Client: I have a 68-residue minibinder and want to understand how it sits on its target.

The starting design is: SEEVERLLKKYDKAFDTGDLSGLTELEKKLYAELKEKFDDLKAGNPELSKARRYHFIKDELEAIEKLQ

The target, a MalT-like TPR region domain-containing protein from Alphaproteobacteria, is: MVDVGEISLPEFAIKRSSAFMDVVAELRPIGVMYRDGNIQDALAQLTSLWLKVPDPKPETPNAYLIIEYGVAFALKGGDLDRAQEWADRASMFAEKRHDMGEVEFLVGKVAFERGDLRTASEQFIIADAKSEGRVFEAKDERYRRLIDGPKLT

The two are predicted to dock like this:
């Protein structure tokens, strides 16, 4: 006889009902709103979702992705102050997301778009080292160029 | 845990390679759920890089383990 304490993690995962807010499911309609061009409505919905996440927010799976969405949507909408507000929230995830350069890259990206190239460079150098370059994709060429040293001399 | 660490490494690699060898049918089913969820995240936010994938998988697996 198998009881709950003896089933495998995948078997439990498939059979469980979740006790956590499903952040990915909550982000899906907000992502559609953004893709439809409704950036300001999407940003409002992100703020509402963020307020619903119970404190301490890092305990909720994938809550960090709300911040990623907030920064991306704010930057697309040209709202640099809003992008900075979202990026400022990332520090609460620094302990749980310290090892892949995600937070540093996000902070650096907002600093870059605001023209604070010193902060951007410092953060991108850390993000590059932690991620072994993986945070930079082809779309991130301008961020990569900032830290490729020889071009600044 | 050891089970979370094993699945995290295997799943993260499988996103790039498609290699699910050595996984049980339930482990493959869970992988498919996670891949669909991450693909939805990328569809909603095209700026989301694949580098966020590692911690997405880790968060999902640890949340499941916490509920056990």
């Amino acid at each position: 006889m198998v009881d709950v304490g003896e089933i495998s993690l995948p078997e439990f995962a498939i059979k469980r009902s979740s006790a956590f807010m499903d952040v990915v499911a909550e982000l899906r309609p907000i992502g559609v709103m953004y893709r439809d061009g409704n950036i300001q409505d999407a940003l409002a919905q992100l703020t509402s979702l963020w307020l619903k996440v119970p404190d301490p927010k890092p305990e909720t799976p994938n809550a960090y992705l709300i911040i990623e969405y907030g920064v991306a949507f704010a930057l697309k909408g040209g709202d640099l102050d809003r992008a900075q507000e979202w990026a400022d929230r990332a520090s609460m995830f620094a302990e749980k997301r310290h090892d892949m350069g995600e937070v540093e890259f996000l902070v650096g990206k907002v600093a870059f778009e605001r023209g604070d190239l010193r902060t951007a460079s410092e953060q991108f150098i850390i993000a590059d080292a932690k991620s072994e370059g993986r945070v930079f994709e082809a779309k991130d060429e301008r961020y990569r160029r900032l830290i490729d040293g020889p071009k600044l001399t | 845990s050891e089970e979370v660490e094993r699945l995290l490494k295997k799943y993260d690699k499988a996103f790039d390679t498609g290699d699910l060898s050595g996984l049980t049918e339930l482990e493959k089913k869970l992988y498919a759920e996670l891949k669909e969820k991450f693909d939805d995240l990328k569809a909603g936010n095209p700026e989301l890089s694949k580098a966020r994938r590692y911690h997405f998988i880790k968060d999902e697996l640890e949340a499941i383990e916490k509920l056990q």

Consultant: The binder has three helices, and most contacts come from the second, the third and the loop between them. On helix 2, L41 rests against the target's V24, L65 and Y69, while K37 and D40 form salt bridges with target D22 and R28. Helix 3 runs from the target's V135 and M100, past N62, to its N-terminal stretch, which helix 1 also touches.

All structures and outcomes here are computed, not measured, each effect reflecting how a prediction rates the interface.

Client: The first trial makes L26R and L67A in the binder. L26, on helix 2, touches target E11 and I14, while L67, at the end of helix 3, touches target F12, A19 and F20. What happens?

Consultant: The pair scores above the start and becomes the working design. R26 only grazes the target, and A67 sits against target S17. Binder L41 and F56 gain contacts with target L27 and V24 respectively, while helix 1 loses some. A smaller residue at 67 may let helix 3 settle differently, but neither mutation can be credited alone.

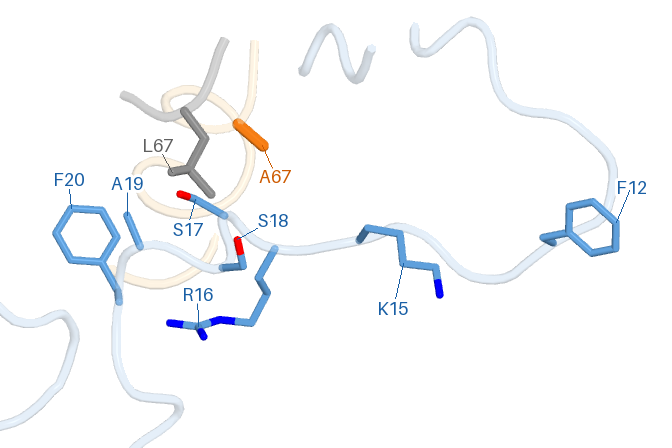
L67A near target F12, S17, A19 and F20, with the old side chain in gray, the new one in orange and target residues in blue. Each close-up shows one of several predicted models, with close polar atoms joined by dashes; the description keeps to bonds found in a majority of the models.

Client: What about F56L? That ring on helix 3 now leans on the target's V24.

Consultant: It scores far below the working design, so F56 stays. Leucine scarcely reaches target V24 and N62, and a backbone hydrogen bond between binder A63 and target S17 disappears. Hydrophobic character alone seems insufficient here, and the ring's size and shape probably matter.

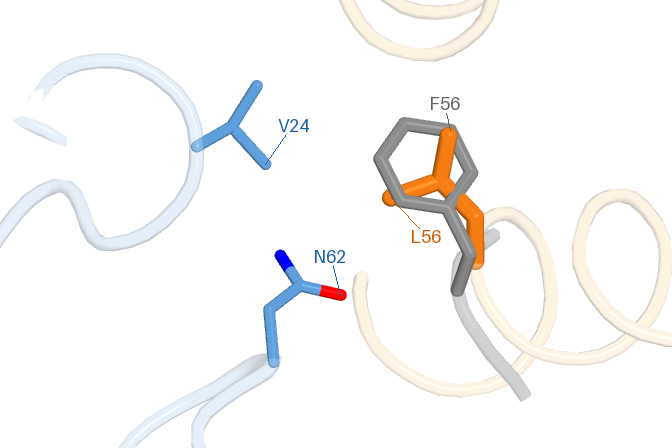
F56L beside target V24 and N62.

Client: Next come L61A and A63G on helix 3. L61 has no lasting target contact, while A63 touches target R16 and P61 besides making that backbone bond.

Consultant: This variant scores below the working design and is set aside. A61 remains out of contact, G63 only brushes target R16 and S17, and binder I64 loses target R16. Glycine removes a methyl group and tends to loosen helices, though trimming L61 could also weaken the binder's own fold.

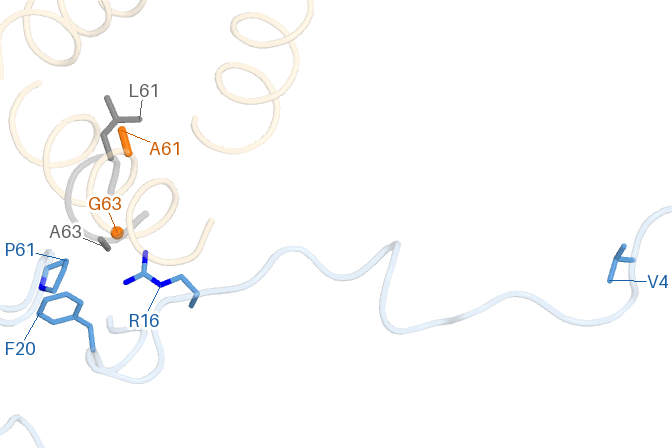
A63G and L61A, with target V4, R16, F20 and P61.

Client: And R52Y with Q68L? R52, early in helix 3, forms a salt bridge with target E68, touches E102 and lies near the like-charged K109. The binder's terminal Q68 holds no steady contact.

Consultant: Together they score below the working design, and neither is kept. Y52 makes only glancing contact with target R97, and the new terminal leucine finds no partner. Leaving target E68 without a polar bond from position 52 is a plausible cause, although the mutations aren't separated.

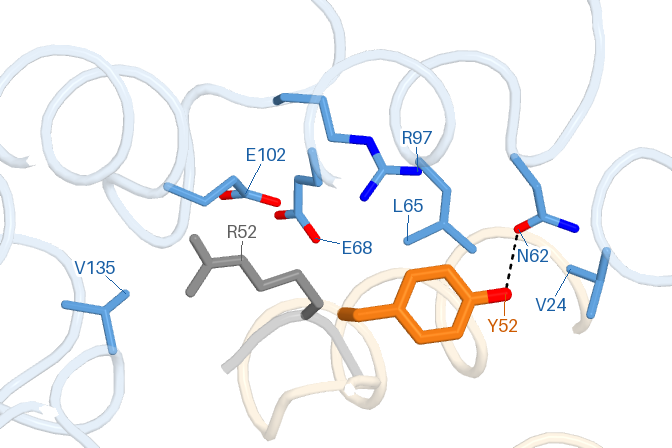
R52Y among target E68, R97 and E102.

Client: How does E60Q fare? On helix 3, E60 has a salt bridge to target R16 and a hydrogen bond to N62, but it also sits near the target's acidic D22.

Consultant: It scores far below the working design, so glutamate remains. Q60 keeps the bond to target N62 but loses the salt bridge, and the binder's links to target D22, R35 and S17 go too. Since the two side chains are nearly the same size, the negative charge facing R16 is probably what counts.

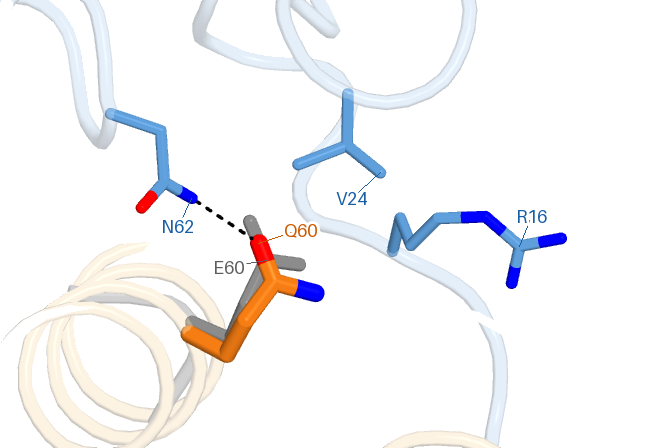
E60Q with target R16, V24 and N62.

Client: Take R26L and E33V, both on helix 2. R26 skims target L9, P10 and I14, and E33 just reaches I14.

Consultant: That combination scores above the working design and replaces it. The restored L26 lies against target P10, and V33 against I14. Farther off, binder E47 gains a salt bridge to target K109. Nonpolar side chains plausibly suit this proline and isoleucine patch, but each mutation's share is unknown.

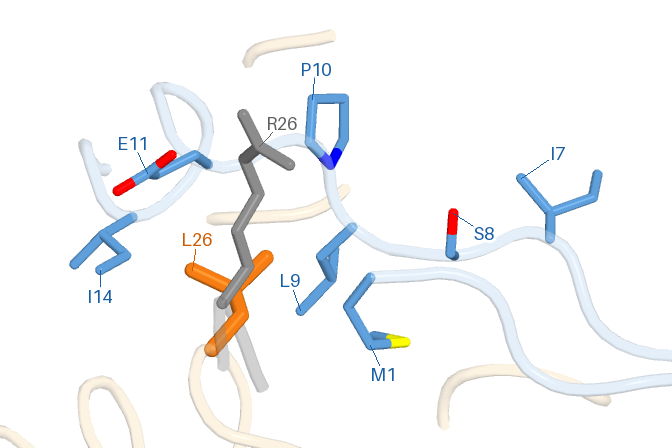
R26L near target L9, P10, E11 and I14.

Client: What of R52S alone? The arginine still pairs with target E68, touches E102 and F105, and lies close to K109.

Consultant: Serine scores above arginine, so R52S joins the working design. S52 forms a hydrogen bond with target E68. Binder H55 gains one with target E102, binder K50 gains a backbone bond to target R134, and binder K42 pairs with target E137. A small polar residue may satisfy E68 without crowding its neighbors or repelling K109, whereas the bulky tyrosine made no such bond.

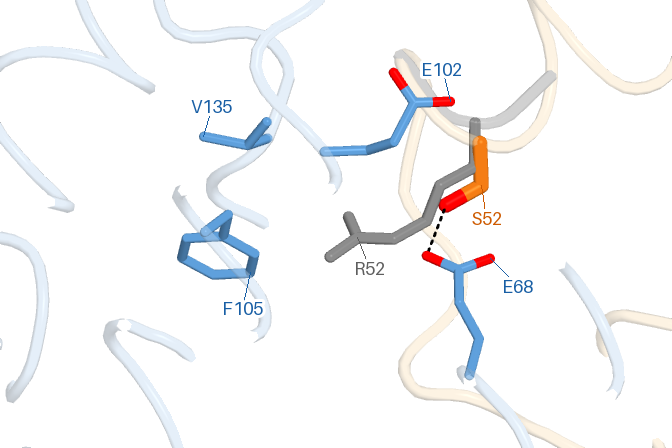
R52S with target E68, E102, F105 and V135.

Client: Now L41D with R53W. L41 nestles among target V24, L27, L65 and Y69, with its backbone bonded to Y69. R53, on helix 3, is near the target's similarly charged R134.

Consultant: The result scores far below the working design and is dropped. The binder shifts, and D41 loses target L27 and L65 despite adding a hydrogen bond to Y69. W53 hardly meets target R134. Placing a charge in a hydrophobic pocket is the likely cost, though tryptophan may contribute.

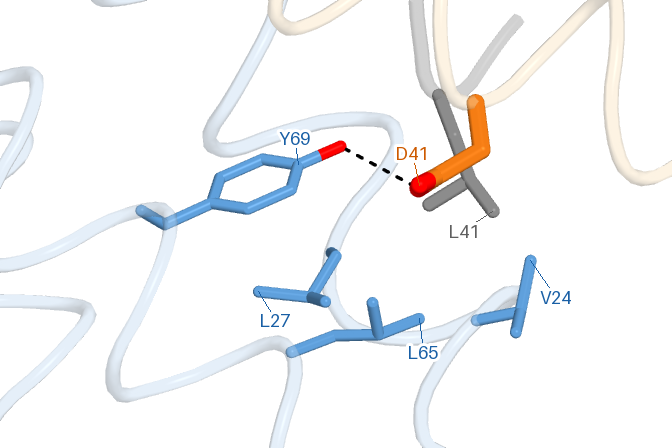
L41D among target V24, L27, L65 and Y69.

Client: Suppose that same leucine is changed by L41Y, alongside E60L, where the glutamate bonds to target R16 and N62?

Consultant: This also scores far below the working design, which stands. Y41 retains target L27, L65 and Y69 but loses V24, while L60 gives up both polar bonds. The E60Q result suggests that losing the charge could be enough, so tyrosine's own effect is unclear.

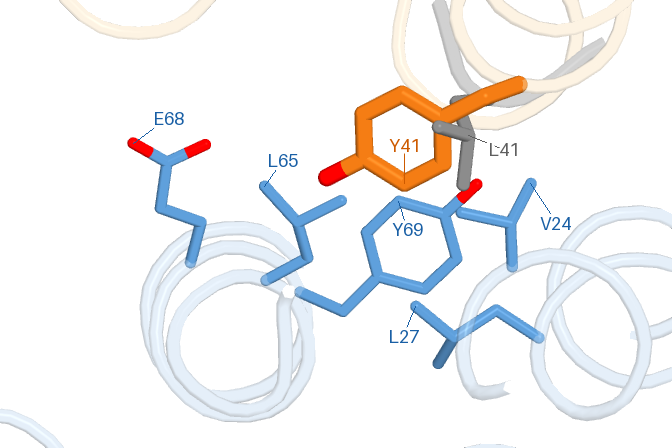
L41Y with target V24, L27, L65, E68 and Y69.

Client: What about A51M and D59H on helix 3? A51 touches target M100 and V135. D59 touches target P61, bonds to the backbone of N62 and forms a salt bridge with R97.

Consultant: They score below the working design and aren't carried forward. M51 reaches further, adding target E102, S131 and R134. H59 makes a hydrogen bond to target R97 but loses the salt bridge and the backbone bond. Those losses may outweigh the extra contact, or methionine may itself be too large.

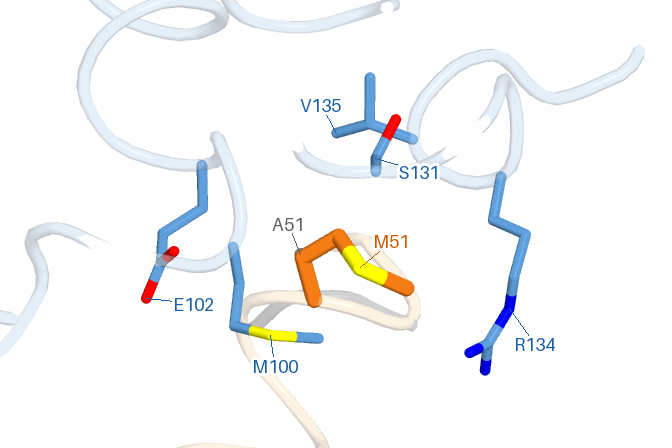
A51M beside target M100, E102, S131, R134 and V135.

Client: Another trial pairs D12V with L26E. D12, on helix 1, has a salt bridge to target R134, and L26 touches target P10 and E11.

Consultant: It scores about level with the working design, which is unchanged. Neither new residue keeps a stable contact, while binder L48 and S49 pick up target L65 and E137. The two original side chains appear dispensable.

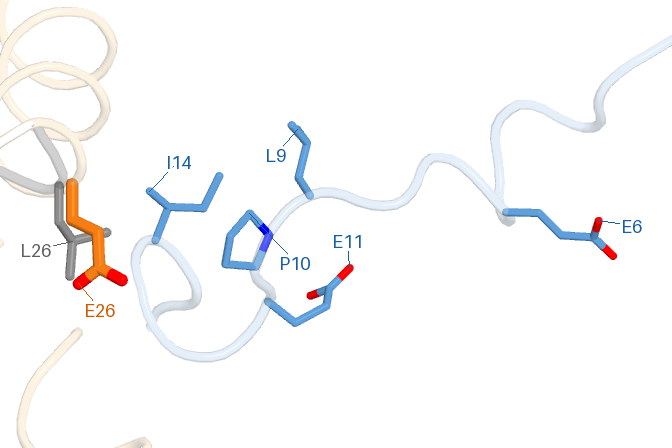
L26E near target E6, L9, P10, E11 and I14.

Client: And L7M with K29Y? L7 on helix 1 meets target L9, while K29 on helix 2 lightly touches target E11 and I14.

Consultant: The variant scores much the same as the working design, so neither mutation is adopted. M7 loses its contact and Y29 settles against target I14. The changes may cancel out, or both may matter little.

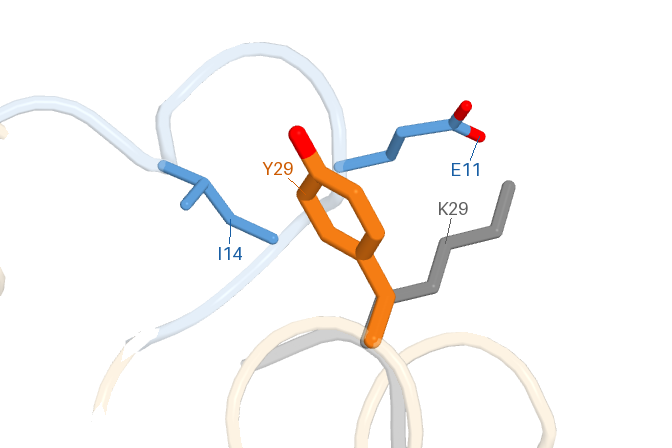
K29Y beside target E11 and I14.

Client: How about D40E and E47S? D40 pairs with target R28, and E47, in the loop, now lies near the target's acidic D140.

Consultant: These score on a par with the working design and are left out. E40 preserves the salt bridge, and S47 brushes target A72 and K109. The flexible arginine apparently accommodates either acid, and removing the like-charge pairing brings no evident benefit.

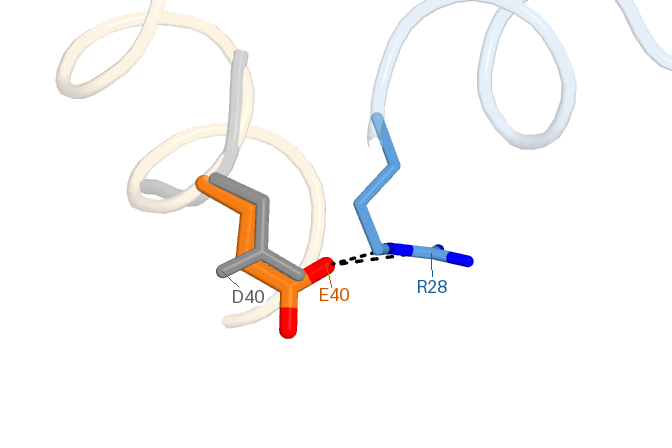
D40E with target R28.

Client: What does L26E do by itself, replacing the leucine against target P10 and E11?

Consultant: It scores neither clearly above nor below the working design, so leucine stays. E26 still touches target P10. This position seems tolerant, which cautions against attributing the earlier gain from R26L and E33V to leucine's hydrophobicity.

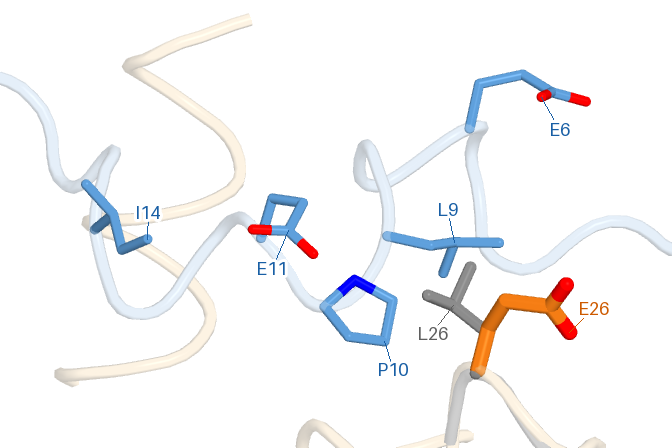
L26E alongside target P10, E11 and I14.

Client: Consider V33E with K50S. V33 now only grazes target I14, and K50, at the start of helix 3, touches target R134 and bonds to it backbone to backbone.

Consultant: The pair scores roughly even with the working design and isn't taken up. E33 also grazes target I14, while S50 bonds through its backbone to target R134 and E137 and adds another hydrogen bond to R134. Backbone bonds need no particular side chain, which may explain the tolerance at 50. Valine at 33 doesn't look essential either.

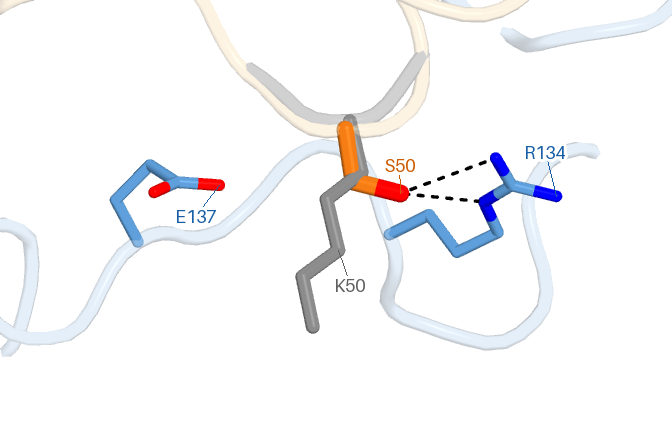
K50S with target R134 and E137.

Client: What happens with N45E and H55L? In the loop, N45 bonds to the backbone of target E68 and touches Y69. On helix 3, H55 lies against target R97, M100 and E102, with hydrogen bonds to D99 and E102.

Consultant: They score far below the working design and are discarded. The binder shifts, E45 moves over to target Y34 and R35, and binder L41 loses part of its pocket. L55 keeps the histidine's packing partners but neither hydrogen bond. Lost polar anchors probably explain the fall, though either mutation could dominate.

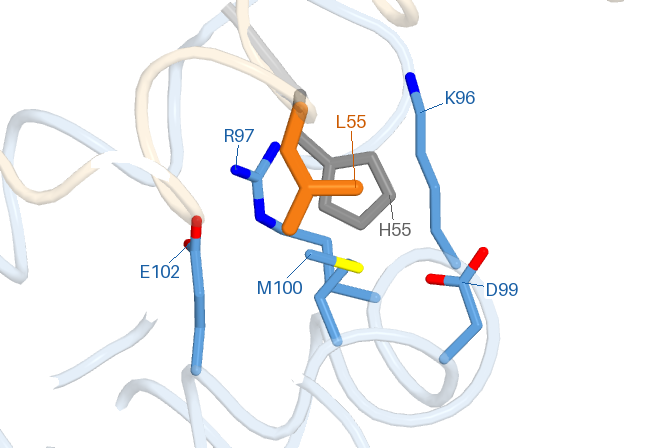
H55L among target R97, D99, M100 and E102.

Client: And F56N, where the ring rests on target V24?

Consultant: Asparagine scores below the working design, so phenylalanine is retained. N56 touches target L65 instead of V24, and binder A63 and A67 lose links to target S17. Both smaller replacements suggest that the ring helps seat helix 3. The contacts don't clearly explain why leucine fares worse than asparagine.

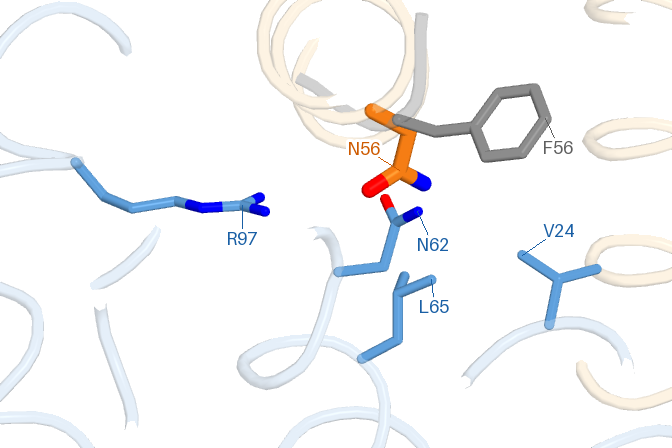
F56N near target V24, N62, L65 and R97.

Client: Which design comes out best overall?

Consultant: The one carrying E33V, R52S and L67A, with position 26 back at leucine. It scores far above the start, and its interface is predicted with confidence.

Its sequence is: SEEVERLLKKYDKAFDTGDLSGLTELEKKLYAVLKEKFDDLKAGNPELSKASRYHFIKDELEAIEKAQ

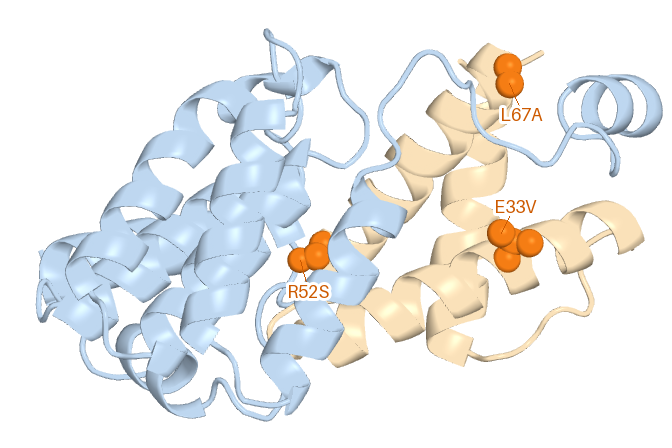
The whole final complex, with the target pale blue, the binder pale orange and side chains that differ from the start as orange spheres.

Client: So what does this target want from a binder?

Consultant: The predictions favor a hydrophobic center surrounded by specific polar bonds. Single mutations give the clearest evidence: a large ring at binder position 56 against target V24, a negative charge at 60 facing target R16, and a small hydrogen-bonding residue at 52 beside target E68.

Paired mutations suggest, less firmly, keeping binder L41 in its hydrophobic pocket, N45 on the backbone of target E68, H55 between target D99 and E102, and D59 against target R97. Alanine appears to suit binder positions 63 and 67. Positions 7, 12, 26, 29, 33, 47 and 50 look more forgiving, and 40 accepts either acid.

For stronger predicted binding, avoid shrinking 56, neutralizing 60 or putting bulk at 52, and be wary of a charge at 41, glycine at 63 or losing the polar bonds at 45, 55 and 59.